Researcher: This site on the bleomycin resistance protein from Pseudomonadota mixes greasy and charged chemistry. A binder has to cover aromatic and aliphatic side chains on strands and loops while accommodating the aspartates and arginine among them. The starting design is a helical minibinder of 87 residues.

The target sequence is: MSIQPFIRCNDITVSLPFYTEVLDFNTLQAPDPDPTSFMSMYAFLERDGDRVHLSQHAGDGVFGNVIYVNVTNLDEVYKGFTNNGLTVKDKAGITMQPVEQTWGMKEFSVADPDGNRLTFGQDL

The starting binder is: SEKQKELLEFFKKLFREELEKVKKIVKEKGKEYISDKEIFDLVIYAVSRVYRVALIAVIDGKDYSKEEVKKAIEEAKKEALEKFLSL

This is the structural model for those sequences.
């Protein structure tokens, strides 16, 4: 069994490049550039076998969702994101450099263009 | 993949058909004040919910049933219409 979260976005033409170019997701199904298509507001993505749905549809979730991603090579993942242009912003509990937490995880967080968060964590 | 391409084309056809069906229902119920955009958004939501299930199956190398797809779209459309037309 697998979990495939939905990530709500305001503008898929902004969010898609963030996920594919900065966070290195691959596209399994691209949005249709024709705005009258039923597929103009949705994408299906994967990274390292983890699948996510990216959607503008109001019924597909809320903004400010938090997704935890377990990884085995956190420092390399972080370095890859920053090399791809990830801007680390420190706003009230938002994106940070990797930190060893007191609960046995090393973690960093990423905020997407709409304020959804992905927290990447590795077991210490 | 070719199956993924075929699926998308099948759903594009279904979408156009369902859009016309919902326009008829809205007119038959005397709800012509409901905009074309609201009808479009309703049909997109109904069709795309079913599409995503079929898409995952096709990407995983599984088959899907066109009859089950049509039935699922009818159910999703009915849910949305009941909520939408209860105005």

Modeller: Every structure and outcome here is a computed prediction, with no experimental check. The binder's first helix lies mainly against the target loop carrying Phe38. Its second helix meets that loop too, and extends over the target's strands at Tyr42 and Phe44. Each step edits the template, meaning the best design so far.

Researcher: Take binder Phe11 to Ile, in the first helix, where the ring rests on target Phe38. Is binding better or worse than the template's?

Modeller: Far worse, as predicted. The variant has no reliable placement on the target. Isoleucine is still hydrophobic, so the loss may reflect the ring's missing reach and flat face.

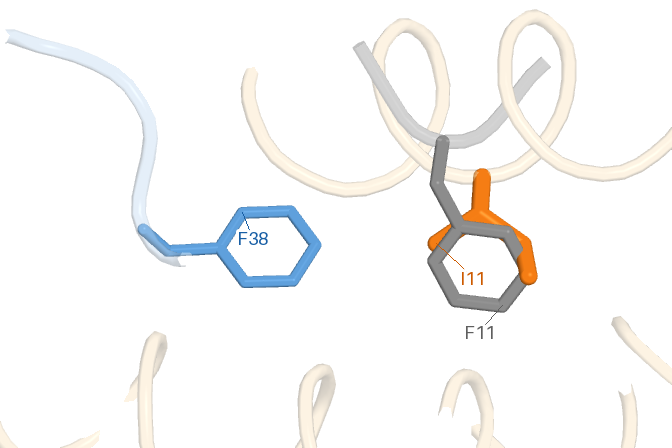
Binder Phe11 to Ile beside target Phe38, with the old side chain gray, the new one orange and target residues blue. The close-ups each come from a single predicted structure, whose polar contacts are dashed; a bond that most other predictions lack is treated as absent in the text.

Researcher: Binder Ile44, in the second helix, touches target Phe38 and His57. How does Ile44 to Ser alter recognition?

Modeller: Predicted recognition worsens sharply, and no dependable complex emerges. Serine is small and polar, and this template probably needs the hydrophobic cover that isoleucine supplies.

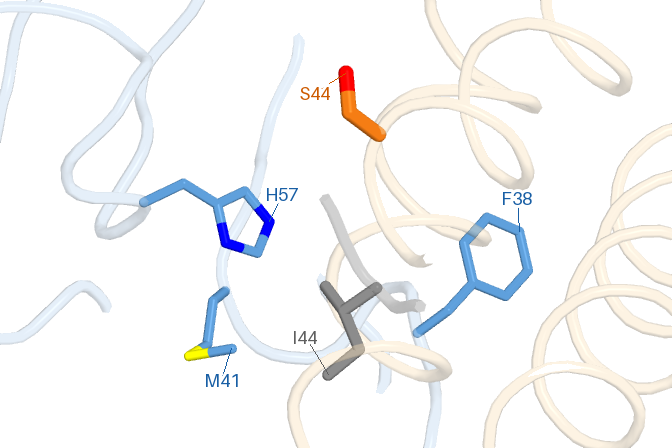
Binder Ile44 to Ser, overlaid on the template's pose, with target Phe38, Met41 and His57.

Researcher: Further along that helix, Ile56 sits against target Phe44. Is Ile56 to Glu an upgrade?

Modeller: No, a large predicted downgrade, with the docking left uncertain. Burying a carboxylate against a phenyl ring would cost it its water, which likely explains the loss.

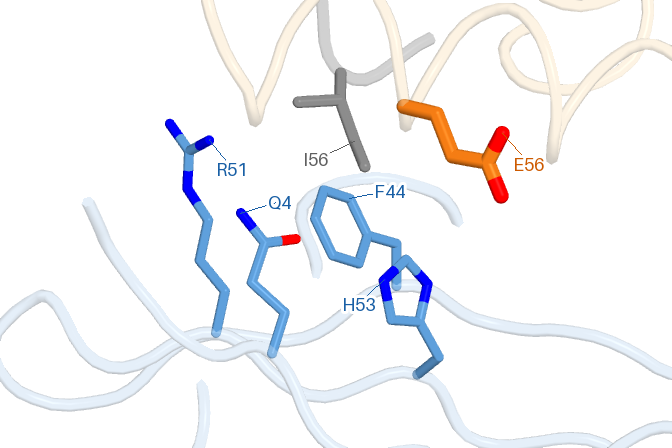
Binder Ile56 to Glu, overlaid on the template's pose, with target Gln4, Phe44, Arg51 and His53.

Researcher: Its binder neighbour Leu55 contacts target Gln29 and Phe44. How would Leu55 to Ala change engagement?

Modeller: It greatly weakens modelled engagement, leaving no trustworthy contacts to read. Alanine suits a helix, but its methyl group is probably too short to reach the target's strands.

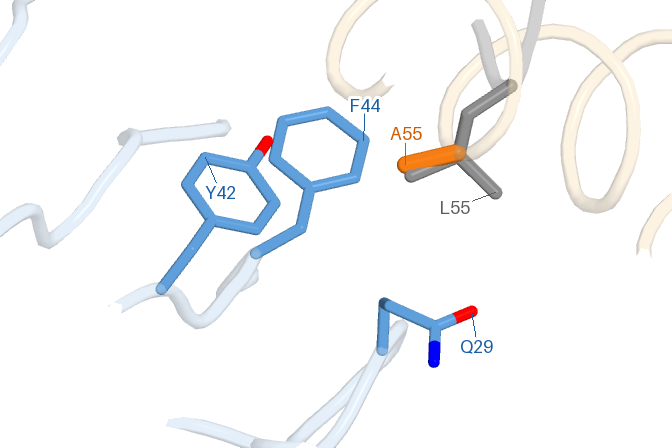
Binder Leu55 to Ala, with target Gln29, Tyr42 and Phe44.

Researcher: What's the likely effect of binder Leu55 to Glu, at that same contact with target Gln29 and Phe44?

Modeller: Likely a large loss in binding, again without a settled position. Glutamate has more length than alanine but is charged. Together they suggest that this spot needs nonpolar bulk.

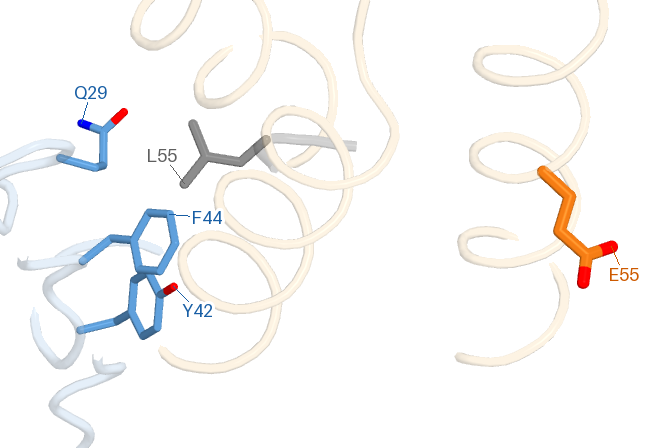
Binder Leu55 to Glu, overlaid on the template's pose, with target Gln29, Tyr42 and Phe44.

Researcher: Briefly, what does binder Phe11 to Val do, replacing the ring that meets target Phe38?

Modeller: It badly impairs predicted binding, and the arrangement becomes unclear. Like isoleucine, valine branches close to the backbone, so it may both fall short of the target and suit the helix less well.

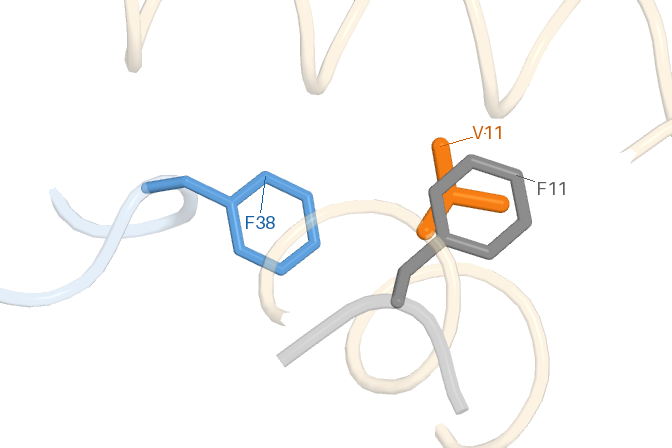
Binder Phe11 to Val, overlaid on the template's pose, with target Phe38.

Researcher: Return to binder Ile44, against target Phe38 and His57. Does Ile44 to His leave binding better or worse?

Modeller: Worse in the prediction, though less severely than with serine. Its placement is also unreliable. Histidine retains bulk, but its polar ring may be a poor substitute for hydrocarbon in this template.

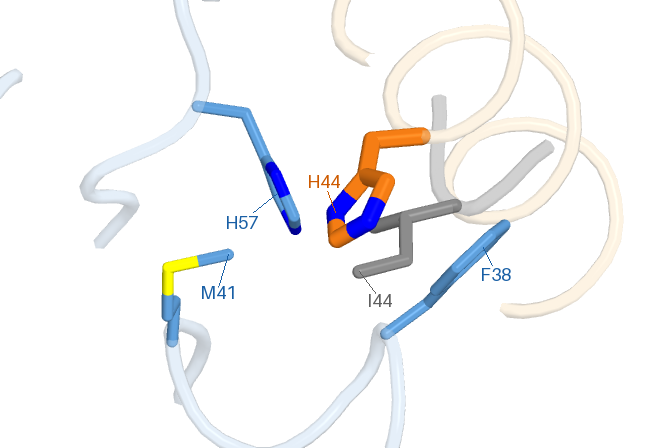
Binder Ile44 to His, with target Phe38, Met41 and His57.

Researcher: Binder Ile59, in the second helix, covers target Leu28 and Phe44. What happens to recognition with Ile59 to Thr?

Modeller: Computed recognition worsens, with no clear bound arrangement. Threonine keeps the branching but is smaller and carries a hydroxyl, probably a poor match for these greasy partners.

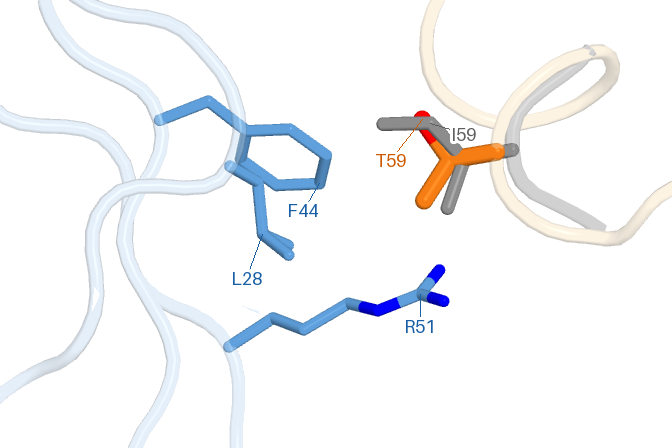
Binder Ile59 to Thr, with target Leu28, Phe44 and Arg51.

Researcher: Lys21, in the binder's first helix, has no consistent contact with the target. Is Lys21 to Asn an upgrade?

Modeller: No, it is predicted to be a major downgrade, with uncertain docking. The contacts don't explain this. Asparagine is less favourable in helices, but that is only a possible cause.

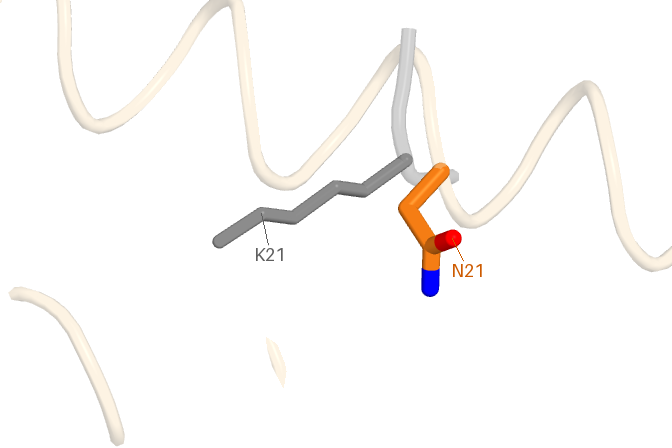
Binder Lys21 to Asn, overlaid on the template's pose, with no target residue near enough to draw.

Researcher: Ser48, in the binder's second helix, grazes target Phe38 and His57. How would Ser48 to Met change engagement?

Modeller: It strengthens predicted engagement, and this variant replaces the starting design as the template. Met48 nestles against target Phe38, Met39 and Tyr42. Its long, flexible, nonpolar side chain appears to fill space between loop and strand that serine cannot reach.

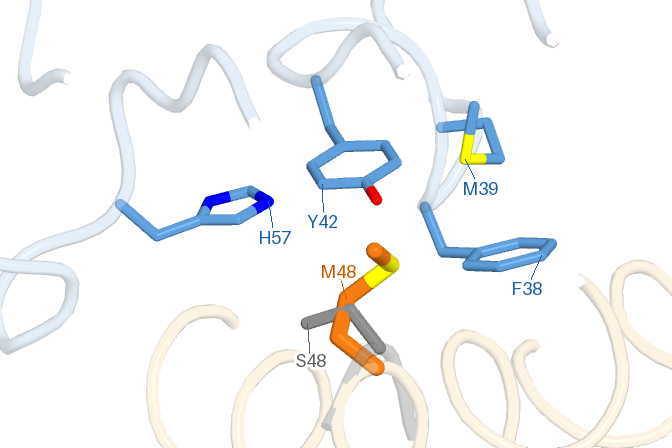
Binder Ser48 to Met, with target Phe38, Met39, Tyr42 and His57.

Researcher: Binder Phe15 leans on target Phe38 from the first helix. What should I expect from Phe15 to Val?

Modeller: Expect a large loss in binding. The complex is no longer well defined. As at binder position 11, a short branched residue probably cannot replace the ring's broad contact.

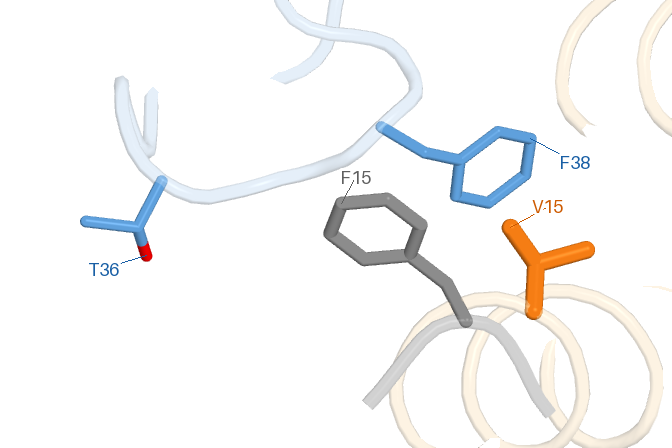
Binder Phe15 to Val, overlaid on the template's pose, with target Thr36 and Phe38.

Researcher: In this template, Phe40 on the second helix lightly brushes target Thr36, Ser37 and Met41. Briefly, Phe40 to Tyr and binding?

Modeller: It severely impairs modelled binding, and no convincing placement remains. The added hydroxyl might crowd its surroundings or be buried without a partner, but such light contacts don't account for so large a loss.

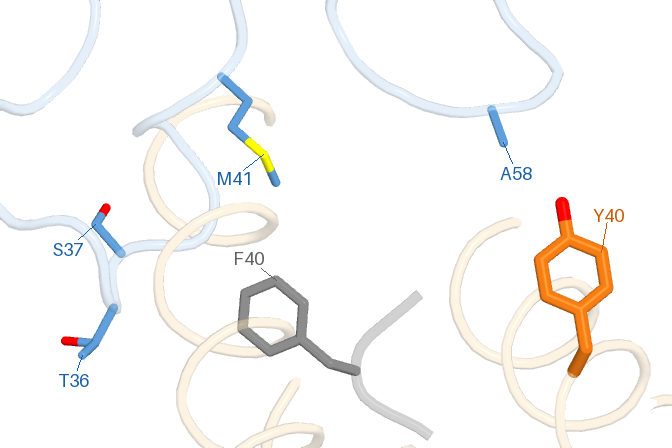
Binder Phe40 to Tyr, overlaid on the template's pose, with target Thr36, Ser37, Met41 and Ala58.

Researcher: The binder's Gln4, in the first helix, hydrogen bonds to target Gln29 and the backbone of target Leu28. Is Gln4 to Glu better or worse?

Modeller: Predicted binding is worse. Glu4 loses those hydrogen bonds and only skims target Leu28. Glutamate has a similar shape but lacks the amide's donor group, which this site seems to use.

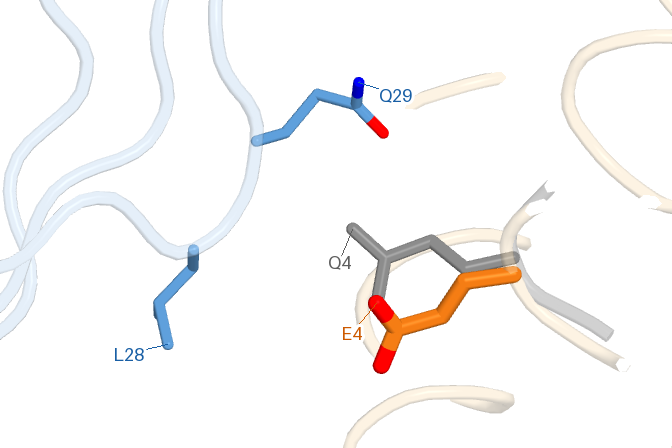
Binder Gln4 to Glu, with target Leu28 and Gln29.

Researcher: Binder Leu55 still lies on target Gln29 and Phe44. How does Leu55 to Arg alter recognition?

Modeller: Recognition is predicted to worsen greatly, with no dependable docking. A small residue and both signs of charge now fare poorly here, suggesting that leucine's size and hydrophobicity both matter.

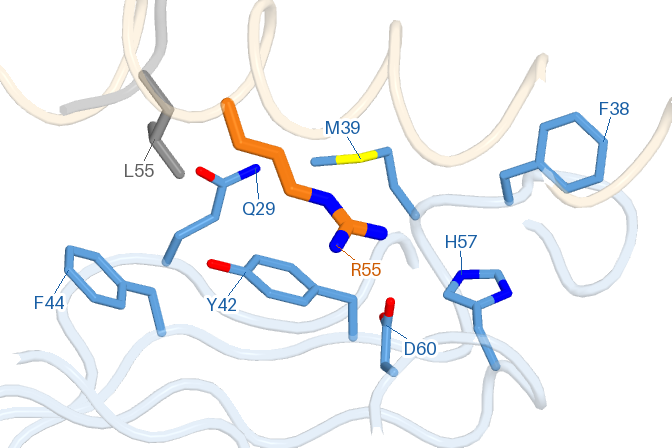
Binder Leu55 to Arg, with target Gln29, Phe38, Met39, Tyr42, Phe44, His57 and Asp60.

Researcher: Is binder Phe11 to Asp an upgrade, where the ring meets target Phe38?

Modeller: No, a predicted downgrade. Asp11 hardly reaches target Phe38, and binder Leu8, Lys12 and Tyr51 lose their packing against it too. Phe11 therefore seems to help organise a pocket. The drop is milder than with isoleucine or valine, but those edits start from a template without Met48, so aspartate is not necessarily the better substitute.

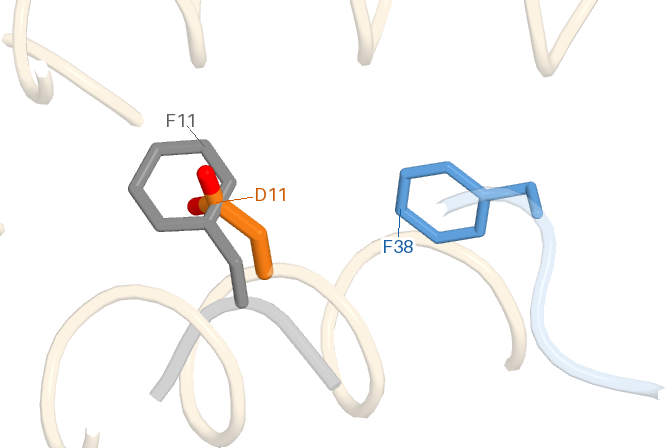
Binder Phe11 to Asp, with target Phe38.

Researcher: Binder Lys12, in the first helix, forms a salt bridge with target Asp32 and touches target Phe38. How would Lys12 to Glu change engagement?

Modeller: It strengthens computed engagement, so Glu12 joins Met48 in the template. The salt bridge gives way to a like charge near target Asp32, but Glu12 keeps contact with target Phe38 and both rests against and hydrogen bonds to target Ser37. Binder Arg16 gains a hydrogen bond to the backbone of target Thr36, and binder Leu8 reaches target Gln29. These gains plausibly outweigh the repulsion.

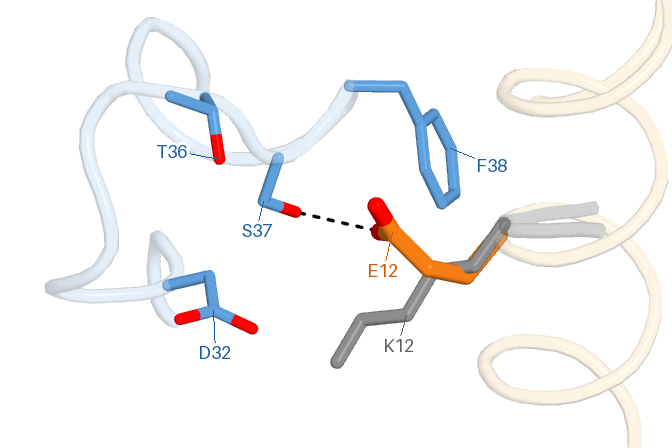
Binder Lys12 to Glu, with target Asp32, Thr36, Ser37 and Phe38.

Researcher: Binder Ile44 contacts target Phe38 and His57 in this template. What's the likely effect of Ile44 to Ser?

Modeller: A predicted gain in binding, and the edit is kept. Ser44 still touches target Phe38. Binder Tyr45 now settles against target His57 and Gly59, hydrogen bonding to the glycine's backbone, while binder Leu8 loses its contact with target Gln29.

The same edit does far worse in the starting design. Perhaps Met48 now supplies the hydrophobic cover, letting a smaller residue make room for Tyr45. But the templates also differ at position 12, so neither earlier edit can take sole credit for the reversal.

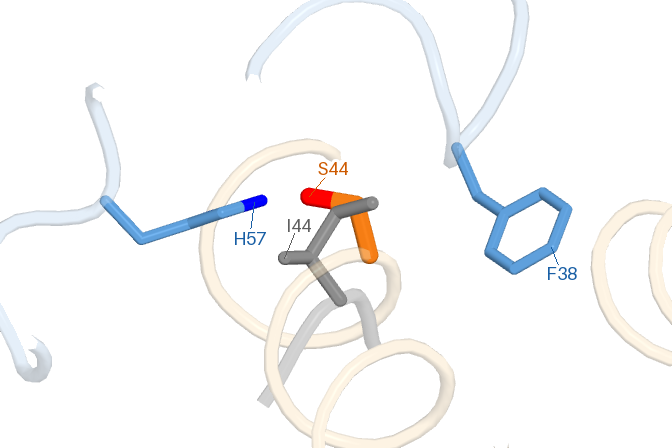
Binder Ile44 to Ser, with target Phe38 and His57.

Researcher: Which design comes out best overall?

Modeller: The one combining Ser48 to Met, Lys12 to Glu and Ile44 to Ser. It is predicted to bind far better than the start, with a confidently modelled interface.

Its sequence is: SEKQKELLEFFEKLFREELEKVKKIVKEKGKEYISDKEIFDLVSYAVMRVYRVALIAVIDGKDYSKEEVKKAIEEAKKEALEKFLSL

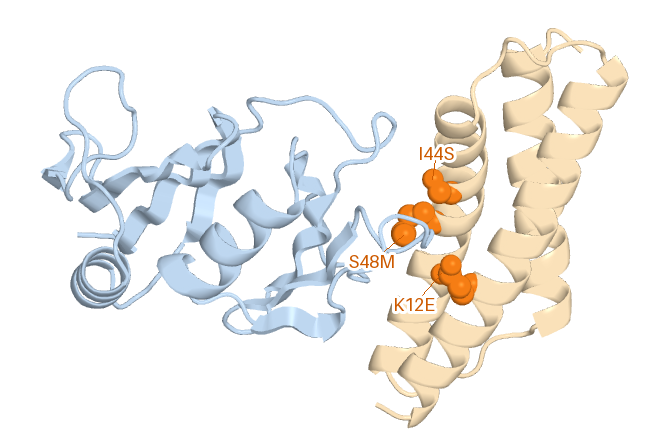
The whole final complex, with the target pale blue, the binder pale orange and side chains that differ from the start as orange spheres.

Researcher: What does this target want from a binder?

Modeller: The predictions favour a largely hydrophobic pocket around target Phe38. On the binder, that means aromatic rings at positions 11 and 15, alongside Leu8, Val47 and Tyr51, and a long nonpolar residue at 48 that also reaches target Met39 and Tyr42. Over target Phe44, they favour the aliphatic bulk of binder Leu55, Ile56 and Ile59.

Around that core, they favour hydrogen bonding from an amide at binder position 4 and a glutamate at 12. The final model also pairs binder Arg16 with target Asp34, binder Arg52 with target Asp60, and binder Asp60 with target Arg51, though no step tests those salt bridges directly.

They argue against shrinking the binder's rings at 11 and 15, or putting small, polar or charged residues over target Phe44. Binder Phe40 and Lys21 are safer kept, despite modest or absent target contact. Serine at binder position 44, with Tyr45 engaging the neighbouring target loop, is favoured only in the template that already carries Met48 and Glu12.